Minibinder design against the inorganic pyrophosphatase Ppa

The target is the inorganic pyrophosphatase Ppa from Desulfobacterales, and the binder has 74 residues. All structures and binding outcomes here are computer predictions, not measurements.

Target sequence: MTTSLLIKQTTTLEIEAFKRPKDIRVLKQTHVAFSGAPRKHWHDISKVILVADPFSRATFYYEFRLEDIDFIQEQPNLINDENEIIPIVRVWVKKRSVAIRCTPFIVDEMI

Starting design: DEYRERLLELIRRGDREGFREYMEEMVEEKGYPRVARAEYDNLVNMVFYFYESGYMTGEAQLRQLVDYVLSSLQ

This is the structural model for those sequences.
């Protein structure tokens, strides 16, 4: 079992409500953009998981409050070496909000 | 175009700090809006994760990553 399996247990976040056009130059004054794949939090509907490398065996993710996100900016798809589509967006998060960056790991008998 | 080649070279060398520093220099030289440290860190982590994991290593793929970074910084 790899840490990527933990991320695969999440479901895709529906982002249509966040796609309303925004003036990026104005948004940069009050927000910071983070790139990644947005996912629903496992248990807390008020939170969003943002995964930077959904195909990697070693994965970290961001955890943001949904209320701190004002815009999700669609981007052209990236295509990996295997011709698979990597759907990455930019999530615009309010400055001064509190967020978590996590690196999950496998708990096993060997240290 | 010259800075694209430099960014590609930095990825291939695995030079994370050089990549971040070059992005910072470019933003300053071009007069783009200030970019938060956390955004630079996010971009570096994403680019080097894709490259080091083996998912995006071909020239076309690395050009996509560089183009993504450049568009994000403007």
């Amino acid at each position: 079992m790899t840490t990527s399996l933990l991320i695969k247990q999440t479901t895709t976040l529906e982002i249509e409500a966040f796609k309303r056009p925004k003036d990026i130059r104005v948004l940069k004054q009050t927000h910071v953009a983070f790139s990644g794949a947005p996912r629903k939090h496992w248990h807390d509907i008020s939170k969003v998981i943002l995964v930077a490398d959904p195909f990697s065996r070693a994965t970290f993710y961001y955890e943001f409050r949904l209320e701190d996100i004002d815009f999700i900016q669609e981007q052209p798809n990236l295509i990996n070496d295997e011709n698979e589509i990597i759907p990455i967006v930019r999530v615009w998060v309010k400055k001064r909000s509190v967020a978590i960056r996590c690196t999950p790991f496998i708990v096993d008998e060997m240290i | 175009d010259e800075y694209r080649e430099r960014l590609l070279e930095l990825i291939r060398r695995g030079d994370r700090e050089g990549f971040r520093e070059y992005m910072e220099e470019m933003v300053e030289e071009k007069g783009y809006p200030r970019v938060a440290r956390a955004e630079y860190d996010n971009l570096v982590n994403m680019v080097f994760y894709f490259y080091e994991s083996g998912y995006m290593t071909g020239e076309a793929q690395l050009r996509q990553l560089v183009d993504y970074v450049l568009s994000s910084l403007q």

The binder meets the target mainly through helix 3, helix 4 and the loop between them. On helix 3, E39 forms a salt bridge with target R90, N42 hydrogen-bonds to the backbone of target S35, and Y49 and F50 lie against target D53. The loop hydrogen-bonds to target D81. On helix 4, Q64 and Y68 cover target L78.

Each mutant is compared with the parent sequence, the best design so far. Its edits carry forward only if predicted binding improves.

1. P33Y replaces a loop proline touching target K28, and Q64F replaces a helix 4 glutamine that contacts target L78 and hydrogen-bonds to the target I79 backbone. The mutant is predicted to bind far less tightly than the parent sequence. It has no reliable pose. Phenylalanine cannot make that hydrogen bond, which may contribute.

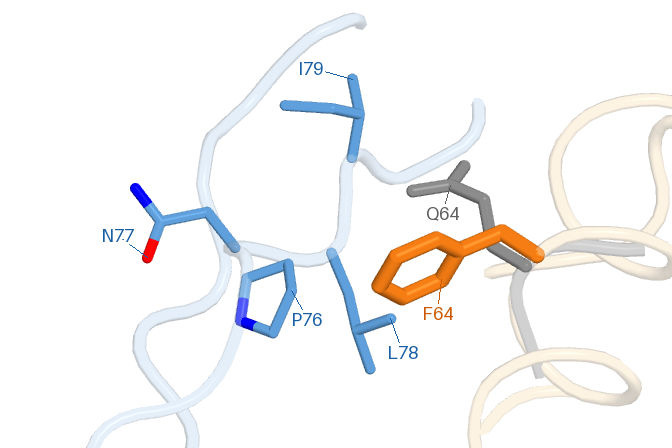
Q64F laid onto the parent pose near target L78 and I79, with the old side chain gray, the new one orange and target residues blue. The close-ups each come from a single predicted structure, whose polar contacts are dashed; the text counts only contacts that most of the models share.

2. Y55I changes a loop residue bonded to target F55 and D81, while L73Q changes a helix 4 residue grazing target K28. Together they greatly impair predicted binding. I55 keeps the backbone bond to target D81 but trades target F55 for D53, and binder M56 leaves target I86. A looser loop may be responsible, though neither edit is isolated.

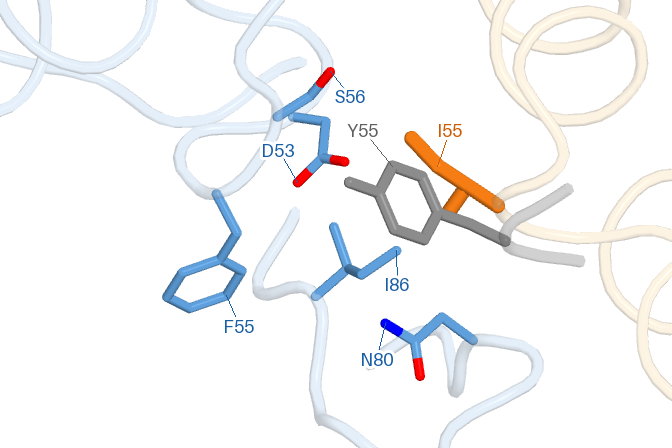
Y55I with target D53, F55 and I86.

3. Y49H alters the helix 3 tyrosine against target D53 and F60, and Y55V removes the ring on target F55. Modelled association seems to hold. H49 hydrogen-bonds to target D53 and the target A58 backbone, while V55 retains only its backbone bond to target D81. Gains at one site may offset losses at the other.

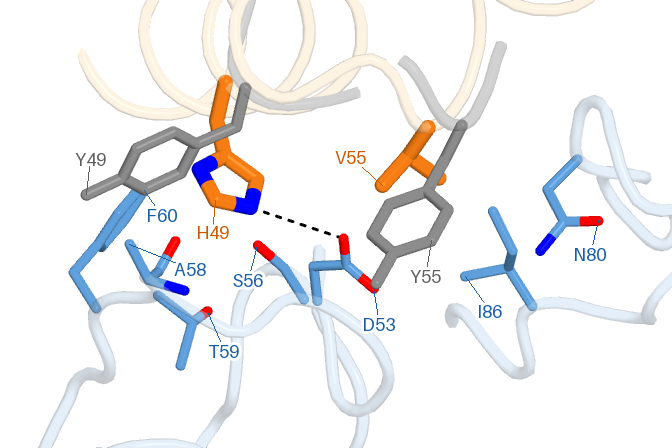
Y49H and Y55V with target D53, A58 and F60.

4. On helix 3, L43M changes a residue skimming target S35, and N45Q lengthens one resting on target F60. Introducing them lowers predicted affinity. M43 has no steady partner and Q45 still meets target F60, so the contacts explain little.

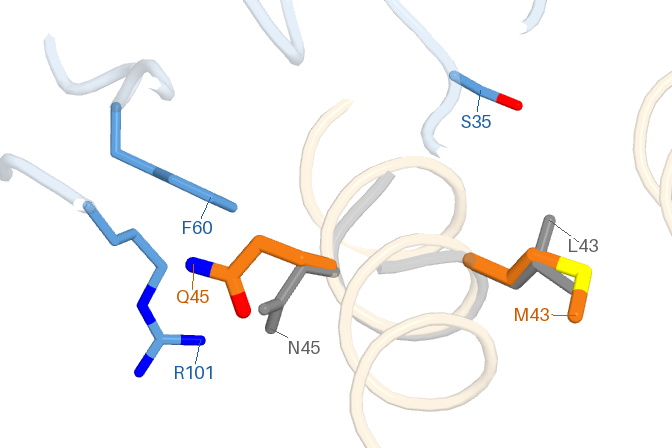
L43M and N45Q with target S35, F60 and R101.

5. Q64Y replaces the glutamine bonded to target I79, and S72E changes a helix 4 serine whose backbone bonds to target R90. Predicted affinity comes out far behind the parent sequence. The binder cannot be placed with confidence; a ring may fit poorly where the slender amide meets the target strand.

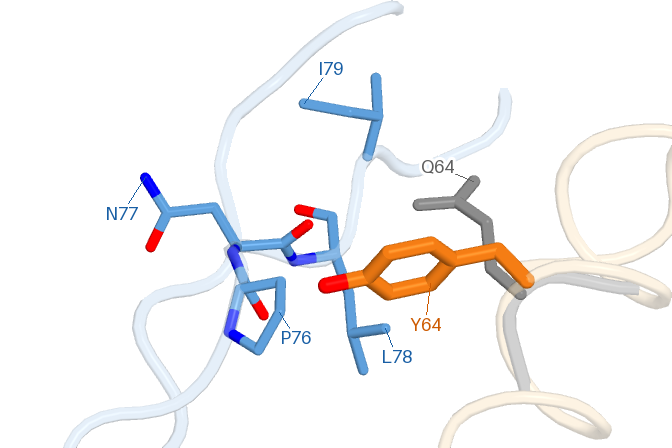
Q64Y laid onto the parent pose near target L78 and I79.

6. G58H adds a side chain to the loop glycine bonded to target D81, and Q64K replaces the amide at target I79. As a result, computed affinity decreases sharply. No dependable pose emerges. Crowding in the loop and loss of the amide are both plausible causes.

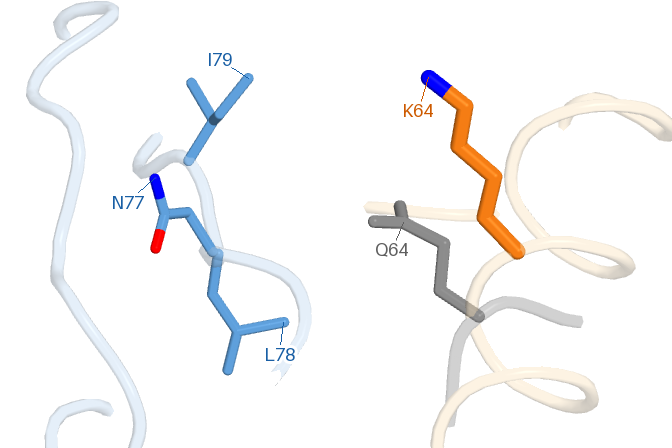
Q64K with target N77, L78 and I79.

7. A38V enlarges a helix 3 alanine against target F34, and G54A alters a loop glycine brushing target D81. The complex is predicted to be much weaker. Its geometry is uncertain, but one or both sites may lack room for a larger residue.

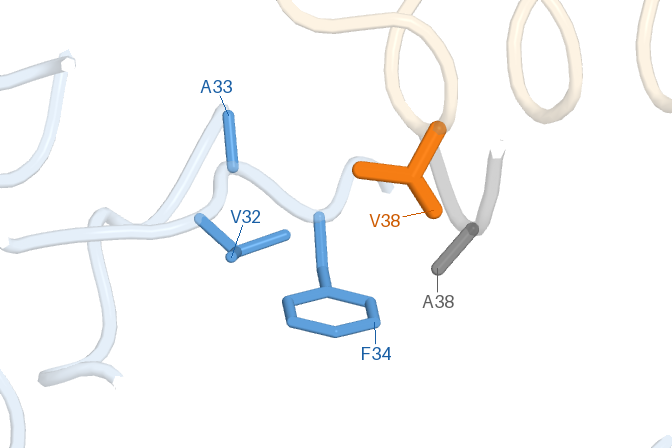
A38V with target V32, A33 and F34.

8. Y49F and Y68F remove hydroxyls from the tyrosine against target D53 and F60 and the one hydrogen-bonded to target S35. They severely impair modelled binding. F49 leaves target D53, and F68 loses its hydrogen bond along with target Q75 and L78. The hydroxyls may help position these rings.

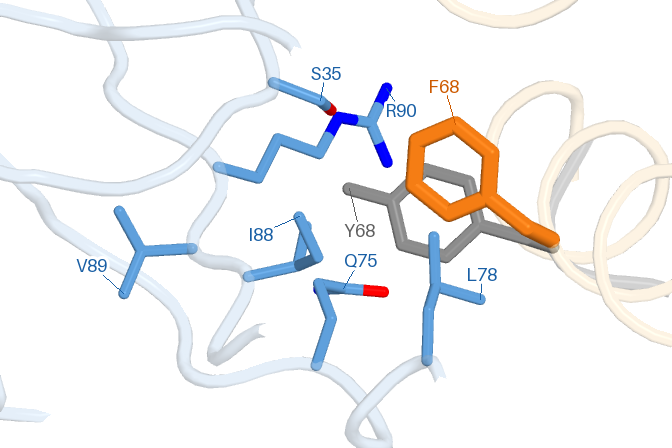
Y68F with target S35, Q75, L78 and I88.

9. P33V and A36I put branched side chains at loop positions touching target K28 and V32. Predicted association seems to deteriorate badly. No trustworthy pose results, perhaps because the loop loses proline's rigidity or gains too much bulk.

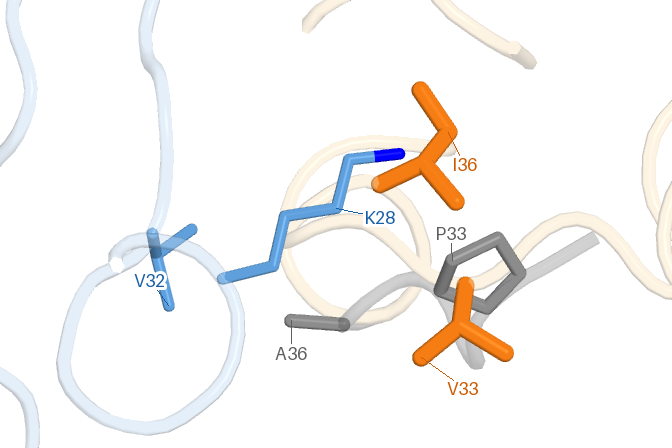
P33V and A36I laid onto the parent pose near target K28 and V32.

10. A36G removes the methyl against target V32, and E39R reverses the charge paired with target R90. Introducing them greatly lowers predicted affinity. The binding mode is unresolved, though repulsion between the two arginines is a likely contributor.

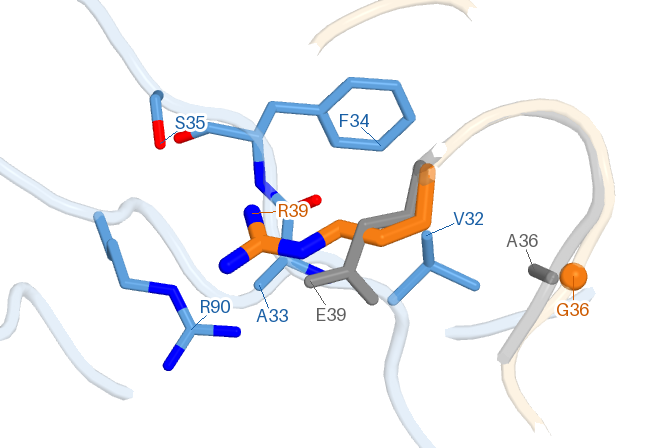
A36G and E39R laid onto the parent pose near target V32 and R90.

11. S53Y enlarges a helix 3 serine just reaching target S56, and Q61F replaces a helix 4 glutamine against target N80 and D81. Computed affinity comes out far behind. F61 meets target I79, N80 and I86, while binder Y55 loses its stacking against target F55 and its backbone bond to target D81. The added rings may displace the loop.

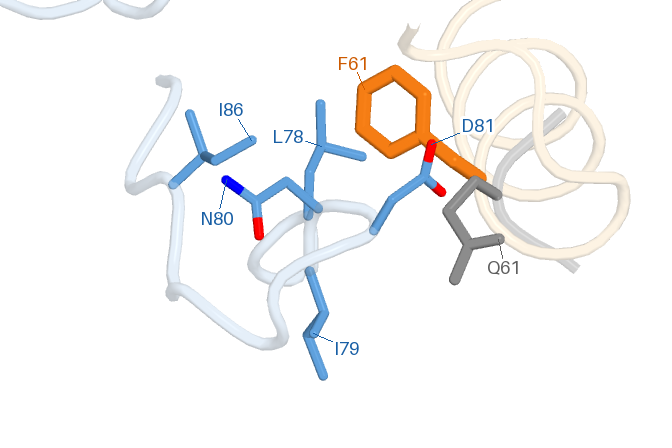
Q61F with target I79, N80, D81 and I86.

12. P33A trims the proline at target K28, and T57H replaces a loop threonine bonded to target D81 through both backbone and side chain. Predicted affinity holds. A33 only grazes target K28, and H57 keeps just the backbone bond, suggesting that the threonine hydroxyl is dispensable.

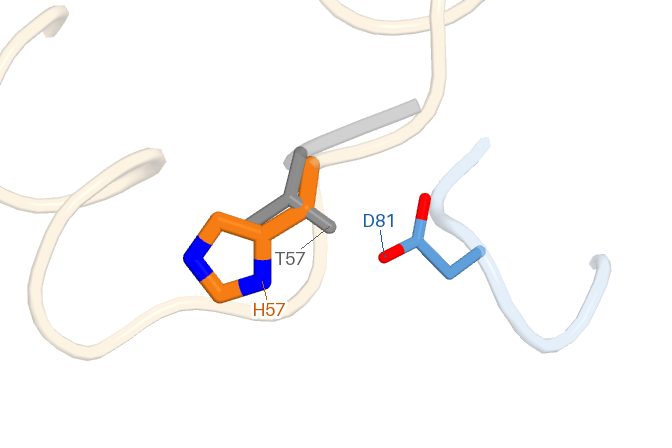
T57H with target D81.

13. On helix 3, N45R changes the residue on target F60, and F50L shrinks the one against target D53 and I86. The mutant is expected to bind far less tightly. No pose is convincing. Arginine may be too long or too positive here, but its effect is not isolated.

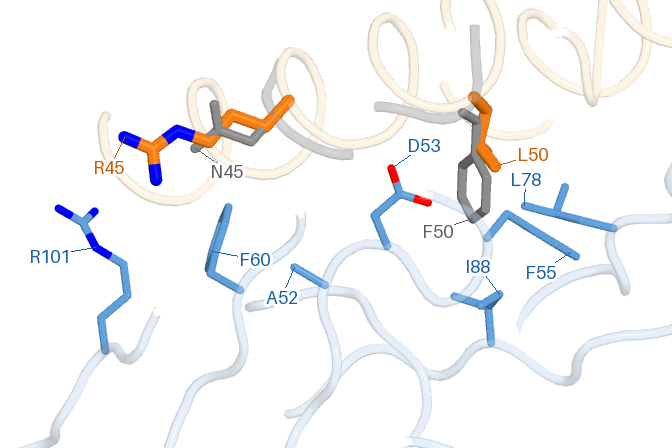
N45R and F50L with target D53, F60 and R101.

14. Y49M replaces the ring at target D53 and F60, and Q61H replaces the amide at target N80 and D81. The pair impairs predicted binding. M49 keeps both neighbors and H61 gains hydrogen bonds to both of its own. However, binder G58 loses target D81 and binder M56 loses target L78 and I86, which may outweigh the gains.

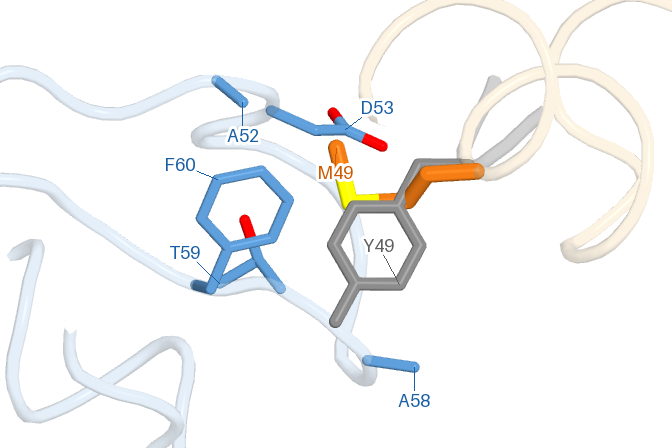
Y49M with target D53, T59 and F60.

15. E39Y removes the acid paired with target R90, and Y55W enlarges the ring on target F55. Modelled association seems to deteriorate greatly. There is no reliable structure to inspect, but tyrosine cannot form the salt bridge, a likely cost.

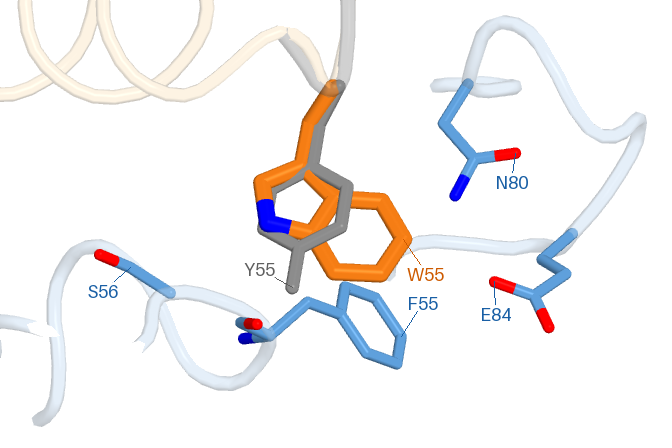
Y55W laid onto the parent pose near target F55, N80 and E84.

16. S53N changes the serine near target S56, and T57K replaces the threonine bonded to target D81. Introducing them keeps predicted affinity about level. N53 hydrogen-bonds to target D53, and K57 retains the backbone bond to target D81. The new bond may balance the contact that binder M56 and Q64 give up.

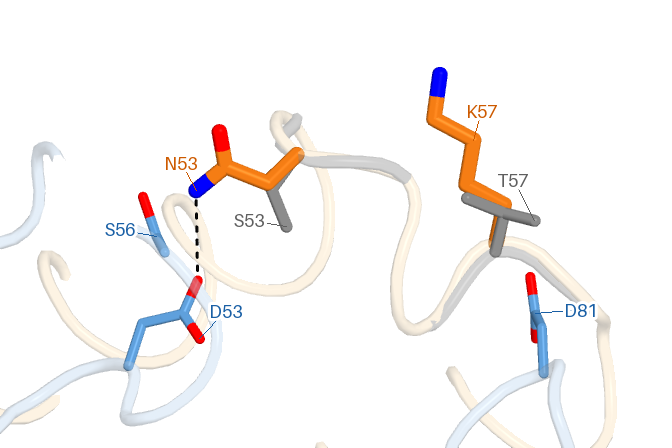
S53N and T57K with target D53, S56 and D81.

17. Y49S and F50L remove both rings beside target D53, which also touch target F60 and I86, respectively. Predicted affinity comes out ahead, and this mutant becomes the parent sequence. S49 makes only glancing contact, while L50 stays on target D53. Binder D41 gains a salt bridge with target R101, and binder M46 reaches target A52 and I88. Smaller side chains may let helix 3 settle closer.

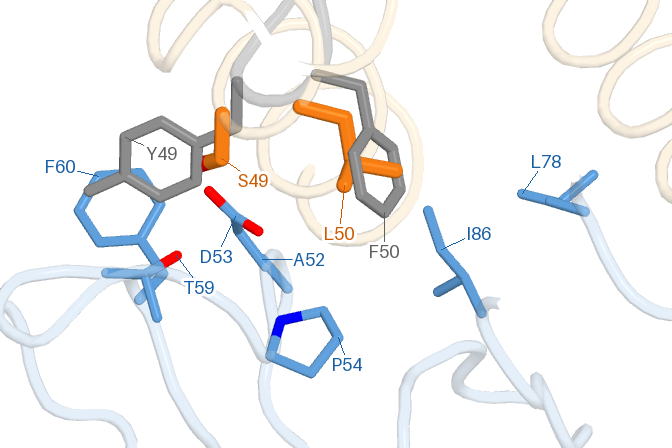
Y49S and F50L with target A52, D53 and F60.

18. M46F replaces a helix 3 methionine against target S35, A52 and I88, and Q61M replaces the glutamine at target N80 and D81. Computed affinity decreases steeply. M61 keeps its neighbors, but F46 shifts from target A52 toward G36 and L78, and the bridge to target R101 disappears. The rigid ring may push helix 3 out of place.

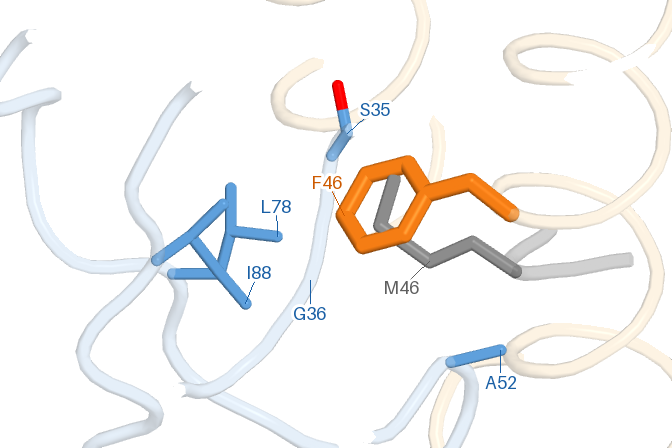
M46F with target S35, G36, A52, L78 and I88.

19. P33E changes the proline now only skimming target R25 and K28, and Y55R replaces the tyrosine contacting target F55 and D81. The mutant is predicted to bind more tightly and becomes the parent sequence. E33 rests against target R25. R55 keeps both contacts, adding a salt bridge to target D53 and a hydrogen bond to the target F55 backbone. Complementary charges probably outweigh the loss of the bridge to target R101 and of binder M46's contacts with target A52 and I88.

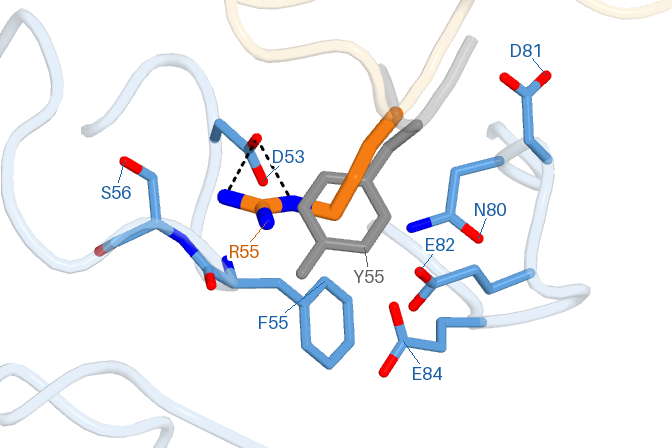
Y55R with target D53, F55 and D81.

The best design carries P33E, Y49S, F50L and Y55R. It is predicted to bind far better than the starting design, with a confidently modelled interface.

Final sequence: DEYRERLLELIRRGDREGFREYMEEMVEEKGYERVARAEYDNLVNMVFSLYESGRMTGEAQLRQLVDYVLSSLQ

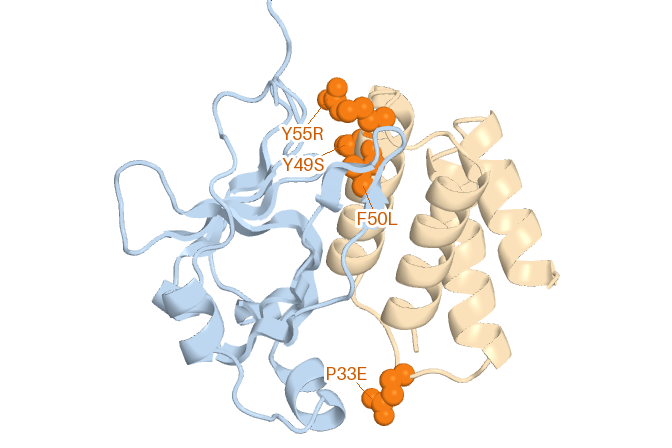
The final complex, with the target pale blue, the binder pale orange and side chains that differ from the start as orange spheres.

The predictions favor a binder that keeps an acid at 39 for target R90, amides at 42 and 64 for the backbones of target S35 and I79, and tyrosine at 68 for target S35. They also favor retaining small residues at 36 and 38, N45 against target F60, flexible M46, and Q61 beside target N80. The loop backbone at 55, 57 and 58 holds target D81, while the side chain at 57 can vary.

Around target D53, the favored combination is smaller side chains at 49 and 50 with arginine at 55, accompanied by glutamate at 33 near target R25. The predictions argue against losing the acid at 39, placing rings or lysine at 64, and placing phenylalanine at 46, 61 or 68. Because the edits come in pairs, each single-position preference remains an inference.